# Shaping a nanobody against bacterial glutaredoxin

Target, a bacterial glutaredoxin: MNDELKTKLDSLISQSQVMLFIKGTPEMPQCGFSARAMEMLIDAGIYFESFDILSDEDVRQGLKEYKSWPTYPQLYVKGELMGGVDIMQEMLEEGEFDELKEKLS

Starting nanobody: EVQLQASGGGLVQPGGSLRLSCAASGITVSKNLMSWYRQAPGKQREVVATIDMLGNLYYQDSVEGRFTISRDMAKNTVYLQMNSLKPEDTAVYFCNANRAYRGVLNYWGQGTQVTVSS

Backbone model:
Amino acid sequence: MNDELKTKLDSLISQSQVMLFIKGTPEMPQCGFSARAMEMLIDAGIYFESFDILSDEDVRQGLKEYKSWPTYPQLYVKGELMGGVDIMQEMLEEGEFDELKEKLS
Amino acid sequence: EVQLQASGGGLVQPGGSLRLSCAASGITVSKNLMSWYRQAPGKQREVVATIDMLGNLYYQDSVEGRFTISRDMAKNTVYLQMNSLKPEDTAVYFCNANRAYRGVLNYWGQGTQVTVSS
């Protein structure tokens, strides 16, 4: 992938301490997995920002390659890929979102 | 040591079916995001189907409705059932395991050739 795309992806990943890449928007999710990821963060009281990967095909395909994760949603915390909805469910079950909220506050 | 052994490829006529298998050792298939990728000659490798740790299924648009990913936890094996095969499905198919920040392992198996030709 070219350097311009890498720079754009890094900027998006760092846009917020908690950054979620989803299909759709928080107001109109286009996929049940994306909706579930948002619900986990909302229920935990965690502020996040999001990017609609359906709005930019270069981002959609590029992020899968750049971070070697083939699915959406993708959760990033302080620039680090945490994973998708499966990892987030595991985080929820292990109390990791409560720990994250305290670290961010 | 992690090993992913992909098999089940072959030559098939358009409209035919194949079932690919990915036998895993050194990891547990239900504890990893498991994917099938393919690479056609002169093209970049692309994800075809994924089953995540929760059992959620993800498909590339061009194969949805024709391909089915599944897993057998007792055999520690992931499958790709490919139906209604088209010449454009001709590629080497690879199995992949990944677990992100939790001890990330981006492991690739050896590919298995699928050829769809009349």
């Amino acid at each position: 992938m070219n350097d311009e795309l890498k720079t754009k992806l890094d900027s998006l990943i760092s846009q917020s301490q908690v950054m979620l890449f989803i299909k759709g928007t928080p107001e109109m999710p286009q996929c049940g997995f994306s909706a579930r990821a948002m619900e986990m963060l909302i229920d935990a009281g965690i502020y996040f920002e999001s990017f609609d990967i359906l709005s930019d095909e270069d981002v959609r395909q590029g992020l899968k390659e750049y971070k070697s994760w083939p699915t959406y949603p993708q959760l990033y915390v302080k620039g680090e890929l945490m994973g998708g909805v499966d990892i987030m469910q595991e985080m929820l079950e292990e109390g990791e979102f409560d720990e994250l909220k305290e670290k961010l506050s | 040591e992690v090993q992913l052994q992909a098999s089940g490829g072959g030559l098939v006529q358009p409209g035919g079916s194949l079932r690919l298998s990915c036998a895993a050792s050194g990891i547990t298939v239900s504890k990893n995001l498991m994917s099938w990728y393919r690479q056609a000659p002169g093209k970049q490798r692309e994800v075809v189907a994924t089953i995540d740790m929760l059992g959620n299924l993800y498909y590339q648009d061009s194969v949805e409705g024709r391909f089915t990913i599944s897993r057998d936890m007792a055999k520690n094996t992931v499958y790709l059932q490919m139906n209604s095969l088209k010449p454009e499905d001709t590629a080497v198919y690879f199995c992949n395991a990944n677990r992100a920040y939790r001890g990330v392992l981006n492991y690739w198996g050896q590919g298995t050739q699928v050829t769809v030709s009349s």

The target site combines a loop bearing Ser68, Trp69, Pro70 and Thr71, the nearby Phe33, a strand carrying Met82, and an acidic stretch with Asp86, Glu90, Glu94 and Glu96. Numbering is sequential along each chain, not by an antibody scheme, and all mutations are in the binder. The structures and binding outcomes are computational estimates, and none has been measured.

## CDR2 and the Asp86 helix

Problem: Leu54 rests against target Asp86 and Gln89, while Leu57 grazes target Phe33. What does Leu54→Ile + Leu57→Thr do?

Solution: Predicted affinity decreases sharply. Ile54 keeps Asp86 but loses Gln89, and Thr57 makes no lasting contact. Branching near the backbone may suit this loop poorly, though neither mutation can be blamed alone.

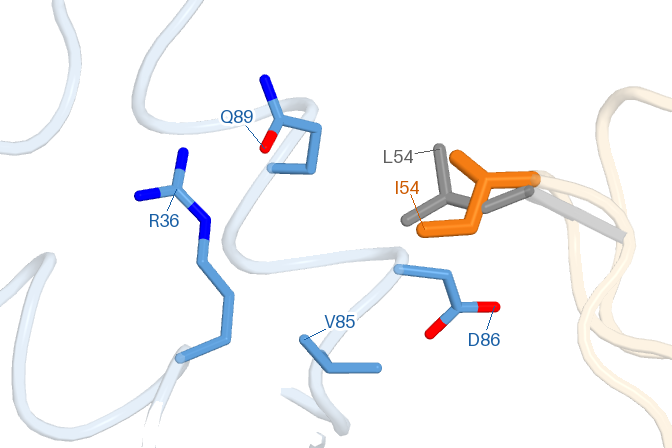
Leu54→Ile, with the old side chain gray, the new one orange, and target residues including Asp86 and Gln89 blue. Each close-up shows one of several predicted models, with close polar atoms joined by dashes; a bond that most other predictions lack is treated as absent in the text.

Problem: Met53 lies against target Asp86 and Ile87, with a backbone hydrogen bond to Asp86; Leu54 meets Asp86 and Gln89. How does Met53→Leu + Leu54→Phe fare?

Solution: It scores below the running best. Leu53 preserves the old contacts, Phe54 adds target Val85, and binder Asn98 gains a hydrogen bond to the backbone of target Lys67. However, binder Thr50 and Asp52 lose their packing on target Thr71 and Asp86, suggesting a costly shift in fit.

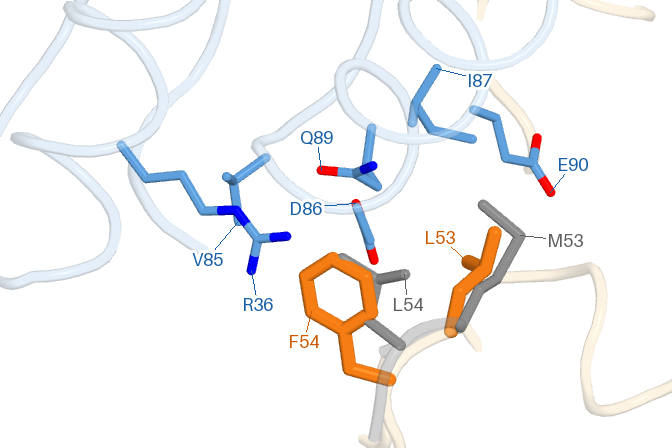
Met53→Leu + Leu54→Phe beside target Val85, Asp86, Ile87 and Gln89.

## The acidic patch and the Trp69 loop

Problem: Leu57 brushes target Phe33, and Tyr101 contacts target Met82 and hydrogen-bonds to Glu96. What follows from Leu57→Ser + Tyr101→Phe?

Solution: The pair is computed to be strongly unfavorable, and no reliable complex emerges. Phenylalanine lacks the hydroxyl that could bond to Glu96, but serine might also unsettle CDR2.

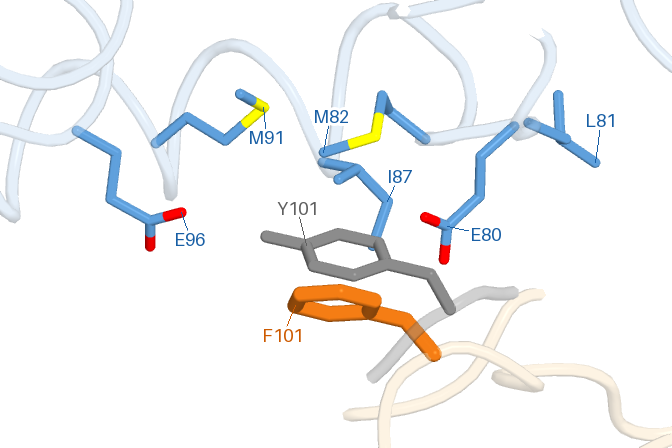
Tyr101→Phe, overlaid on the earlier pose, near target Met82, Met91 and Glu96.

Problem: Asp52 sits against the like-charged target Asp86, and Arg102 forms salt bridges with target Glu90, Glu94 and Glu96. How does Asp52→Tyr + Arg102→Phe compare?

Solution: It scores far below the running best and cannot be placed with confidence. Losing the salt bridges plausibly outweighs any relief of repulsion, and tyrosine may not fit at 52.

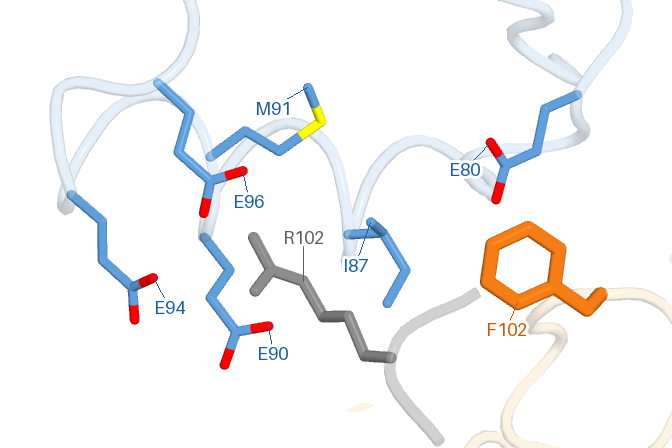
Arg102→Phe, overlaid on the earlier pose, near target Glu90, Glu94 and Glu96.

Problem: Tyr58 leans on target Phe33 and Thr71, while Asn98 touches target Trp69 and hydrogen-bonds to the Ser68 backbone. What happens with Tyr58→Leu + Asn98→Ile?

Solution: Predicted affinity decreases greatly, leaving the pose uncertain. Leucine may be a poor substitute for the broad aromatic ring, although a cost from Ile98 cannot be excluded.

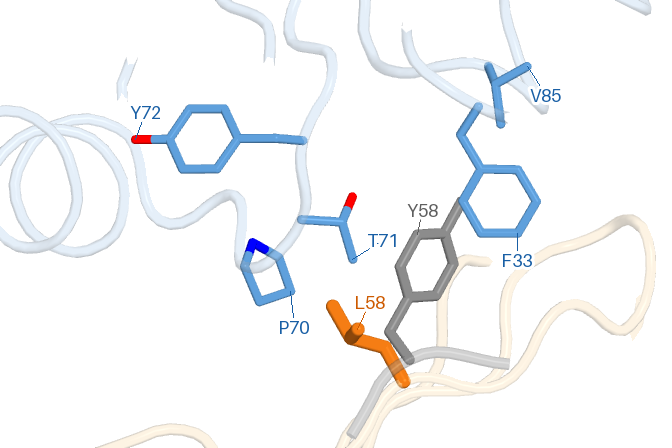
Tyr58→Leu beside target Phe33, Thr71 and Tyr72.

Problem: Ser35 just reaches target Pro70, and Thr50 sits against target Thr71. What is the effect of Ser35→Tyr + Thr50→Val?

Solution: This variant scores far below the running best. With no dependable pose, one can only infer that tyrosine crowds the target loop or that the threonine hydroxyl matters.

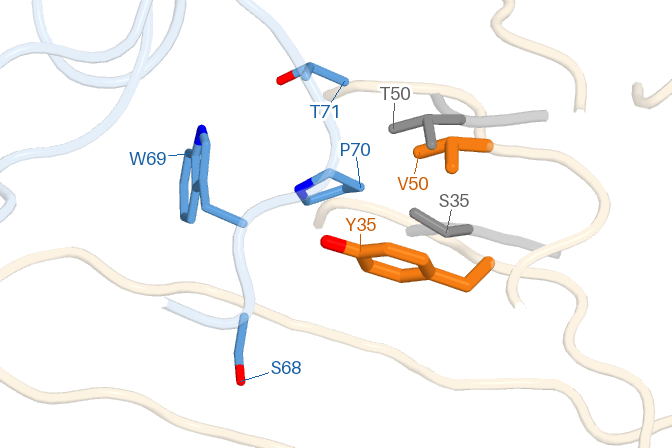
Ser35→Tyr + Thr50→Val facing target Trp69, Pro70 and Thr71.

Problem: Asn98 engages target Ser68 and Trp69, and Tyr101 engages target Met82 and Glu96. Where does Asn98→Val + Tyr101→Arg land?

Solution: Predicted affinity increases, and this becomes the running best. Val98 gives up the Ser68 hydrogen bond but stays on Trp69. Arg101 lies along target Met82, Ile87 and Met91, bonds backbone to backbone with Met82, and forms salt bridges with Glu90, Glu94 and Glu96, while binder Arg102 loses Glu94. Arginine's long stem and positive tip seem suited to a nonpolar patch rimmed by acids, though Val98 may share the credit.

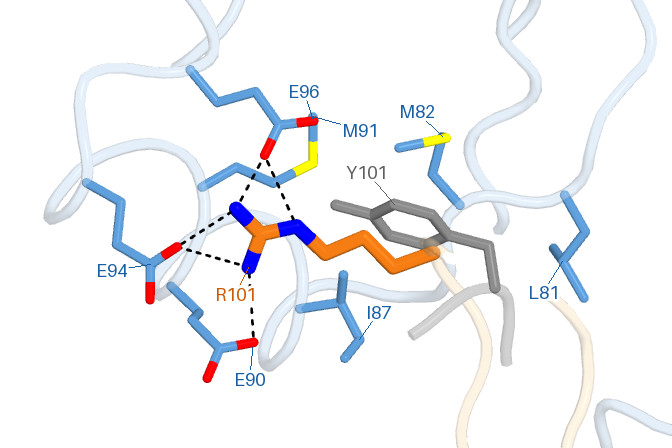
Tyr101→Arg among target Met82, Met91, Glu90, Glu94 and Glu96.

## The surface around Phe33, Pro70 and Thr71

Problem: Asp52 still adjoins target Asp86, and Tyr58 covers target Phe33 and Thr71. What does Asp52→Asn + Tyr58→Ser do to the new running best?

Solution: The change is computed to be highly unfavorable, with no trustworthy pose. Asparagine removes a like charge, but any benefit may be swamped by losing the ring at 58.

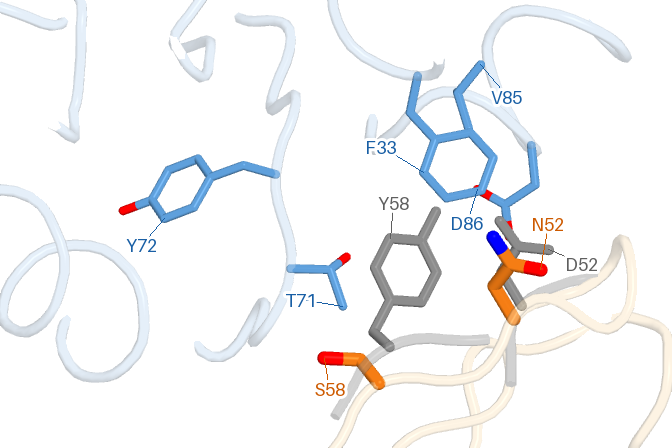
Asp52→Asn + Tyr58→Ser near target Phe33, Thr71 and Asp86.

Problem: Thr50 contacts target Thr71, and Met53 contacts target Asp86 and Ile87. How does Thr50→Tyr + Met53→Ala fare?

Solution: Predicted affinity decreases steeply, and the binder's placement is unresolved. Tyrosine could be too large at 50, while alanine offers little reach at 53.

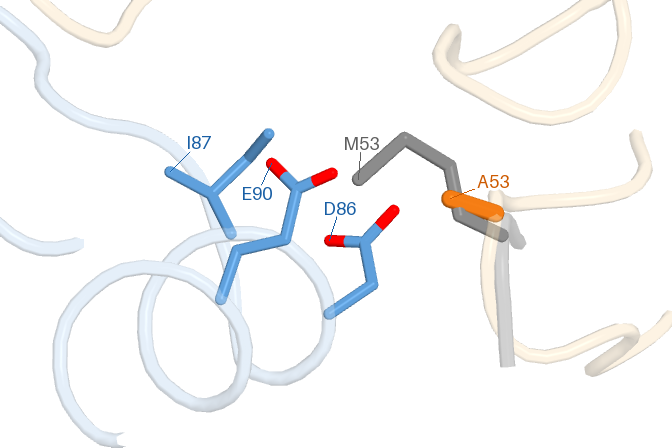
Met53→Ala beside target Asp86, Ile87 and Glu90.

Problem: Asn56 rests on target Phe33, and Val98 on target Trp69. What comes of Asn56→Leu + Val98→His?

Solution: The variant scores below the running best. Yet Leu56 keeps Phe33, both it and binder Leu54 gain target Val85, and His98 keeps Trp69 while restoring the hydrogen bond to the target Ser68 backbone. These contacts do not explain the loss.

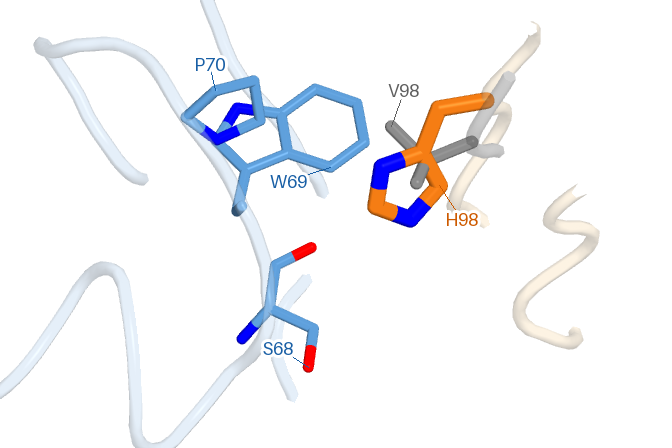
Val98→His next to target Ser68, Trp69 and Pro70.

Problem: Ser35 and Leu57 only skim target Pro70 and Phe33, respectively. What results from Ser35→Thr + Leu57→Ile?

Solution: Predicted affinity decreases by a wide margin. Both light contacts persist, so the cause is not evident; it may lie in the nanobody's own packing.

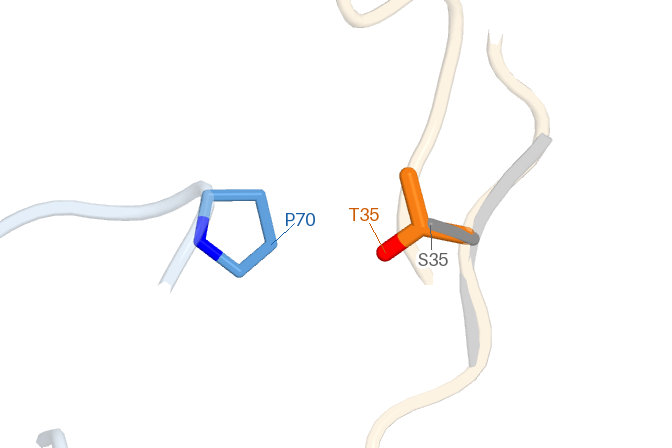
Ser35→Thr near target Pro70.

Problem: Leu33 nestles against target Trp69 and Pro70, and Ser35 grazes that proline. How does Leu33→Phe + Ser35→Asn compare?

Solution: It is computed to be very unfavorable and yields no convincing complex. Both side chains grow, perhaps leaving too little room for the target loop.

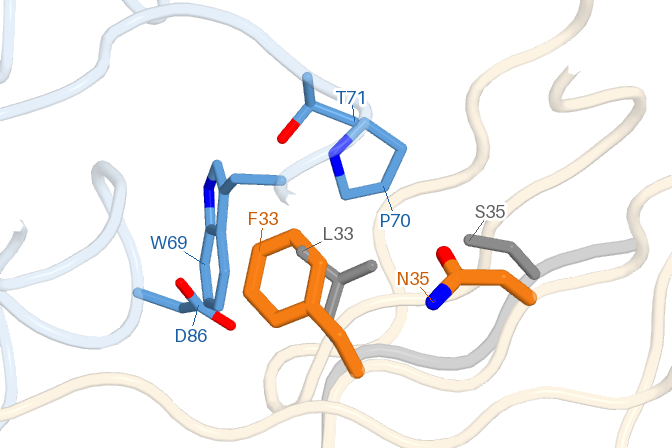
Leu33→Phe + Ser35→Asn facing target Trp69, Pro70 and Thr71.

## CDR3 and the target's glutamates

Problem: Arg101 spans target Met82, Ile87, Met91 and the neighboring glutamates, while Asn106 brushes target Ser68. What does Arg101→Val + Asn106→Met do?

Solution: It scores far below the running best. Met106 settles against Ser68, but Val101 has no stable contact, and binder Ala100 loses target Leu81. Valine probably lacks both the reach and the charge for this patch.

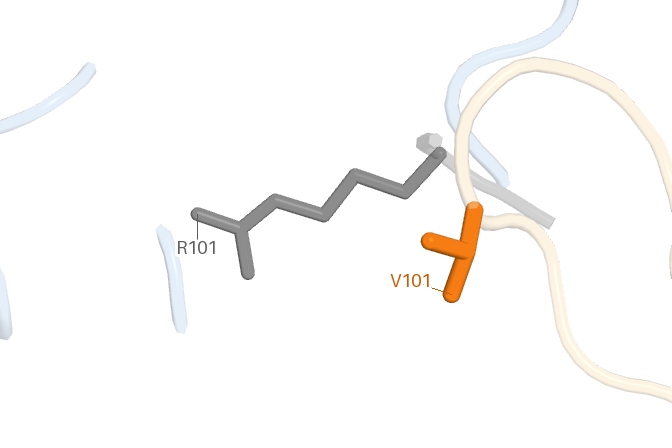
Arg101→Val, with the old binder overlaid on the new pose and no target residue near enough to draw.

Problem: Met53 touches target Asp86 and Ile87, whereas Val104 has no consistent partner. What follows from Met53→Arg + Val104→Lys?

Solution: The pair is computed to be favorable and is carried forward into the running best. Arg53 keeps the backbone hydrogen bond to Asp86 and trades packing for a salt bridge with target Glu90; Lys104 just reaches target Glu80. Binder Arg101 loses its Met82 backbone bond, Ile87 contact and Glu94 salt bridge. Added positive charge near an acidic surface likely compensates, though the two contributions cannot be separated.

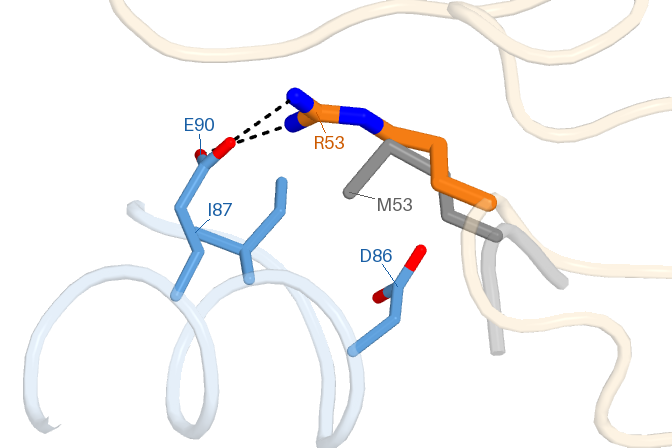
Met53→Arg beside target Asp86, Ile87 and Glu90.

Problem: Neither Asn32 nor Leu105 holds a lasting target contact. What is the effect of Asn32→Val + Leu105→Val?

Solution: Predicted affinity is essentially unchanged, and the running best stays. Neither valine engages the target, which probably explains the tolerance.

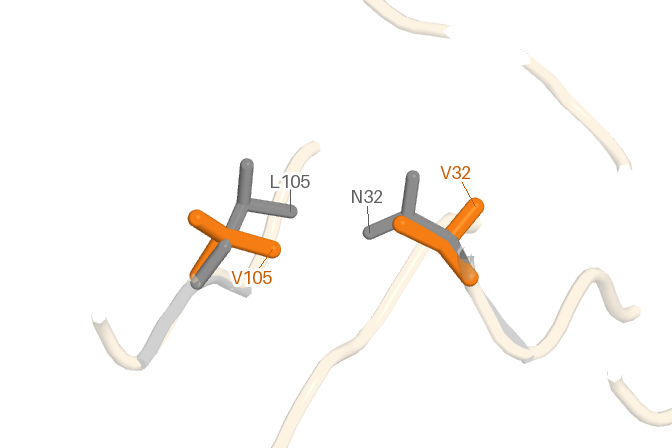
Asn32→Val + Leu105→Val, with no target residue near enough to draw.

## CDR2 between Phe33 and Gln89

Problem: Leu54 meets target Asp86 and Gln89, and Tyr58 meets target Phe33 and Thr71. Where does Leu54→Tyr + Tyr58→Arg land?

Solution: It scores far below the running best, without a credible pose. Arginine may poorly replace a ring against Phe33, and tyrosine may crowd position 54.

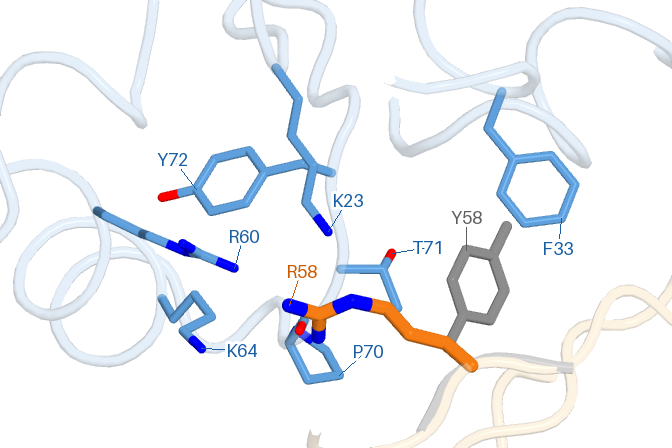
Tyr58→Arg, overlaid on the earlier pose, near target Phe33, Arg60, Lys64 and Thr71.

Problem: Asn56 lies on target Phe33, and Arg99 now only skims target Trp69. What happens with Asn56→Arg + Arg99→Leu?

Solution: Predicted affinity decreases heavily, and no clear arrangement is found. One possible cause is that positive charge moves from CDR3 to a less welcoming spot near target Phe33 and Arg36.

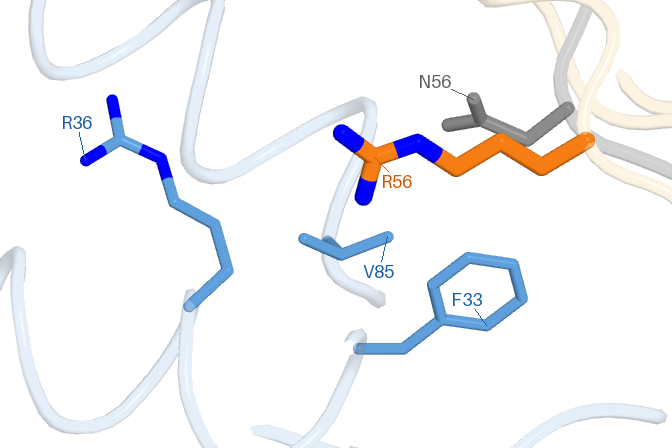
Asn56→Arg near target Phe33, Arg36 and Val85.

Problem: Leu54 contacts target Asp86 and Gln89, and Asn56 contacts target Phe33. How does Leu54→Tyr + Asn56→Thr fare?

Solution: The variant is computed to be strongly unfavorable, and its pose is uncertain. Every variant with a ring at 54 loses ground, suggesting limited room, although each carries another mutation.

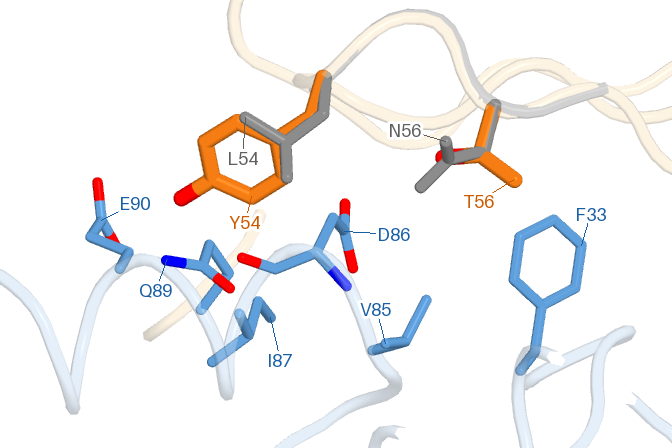
Leu54→Tyr + Asn56→Thr, overlaid on the earlier pose, near target Phe33, Asp86 and Gln89.

## The whole interface

The best design overall carries Met53→Arg + Asn98→Val + Tyr101→Arg + Val104→Lys. It scores far above the start, and its interface is predicted with confidence.

Final sequence: EVQLQASGGGLVQPGGSLRLSCAASGITVSKNLMSWYRQAPGKQREVVATIDRLGNLYYQDSVEGRFTISRDMAKNTVYLQMNSLKPEDTAVYFCNAVRARRGKLNYWGQGTQVTVSS

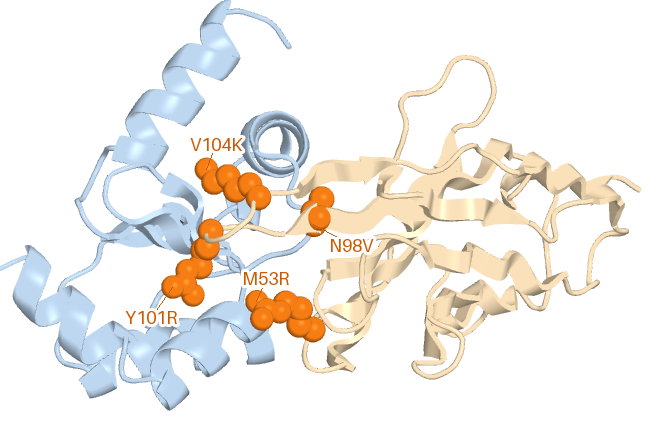
The final complex, with the target pale blue, the binder pale orange, and side chains that differ from the start as orange spheres.

The predictions favor long, positive side chains facing the target's glutamates. Binder Arg53 pairs with target Glu90 while its backbone holds Asp86. Binder Arg101 and Arg102 pair with target Glu96, and Arg101 also rests on target Met82 and Met91.

Against the target's Trp69, Pro70 and Thr71, they favor modestly sized, mostly nonpolar residues: binder Leu33, Val47, Thr50, Val98 and Ala100, with Asn106 hydrogen-bonding to target Ser68. They also favor keeping binder Tyr58 and Asn56 on target Phe33, and binder Leu54 on target Asp86 and Gln89.

Because mutations come in pairs, the warnings for single binder positions are inferences. The predictions argue against enlarging 33, 35 or 50, putting a ring at 54, removing the ring at 58, placing arginine at 56 or 58, or stripping the charge from 101 or 102. Even the lightly engaged Leu57 and the like-charged Asp52 deserve caution, since every variant replacing either scores far below its running best.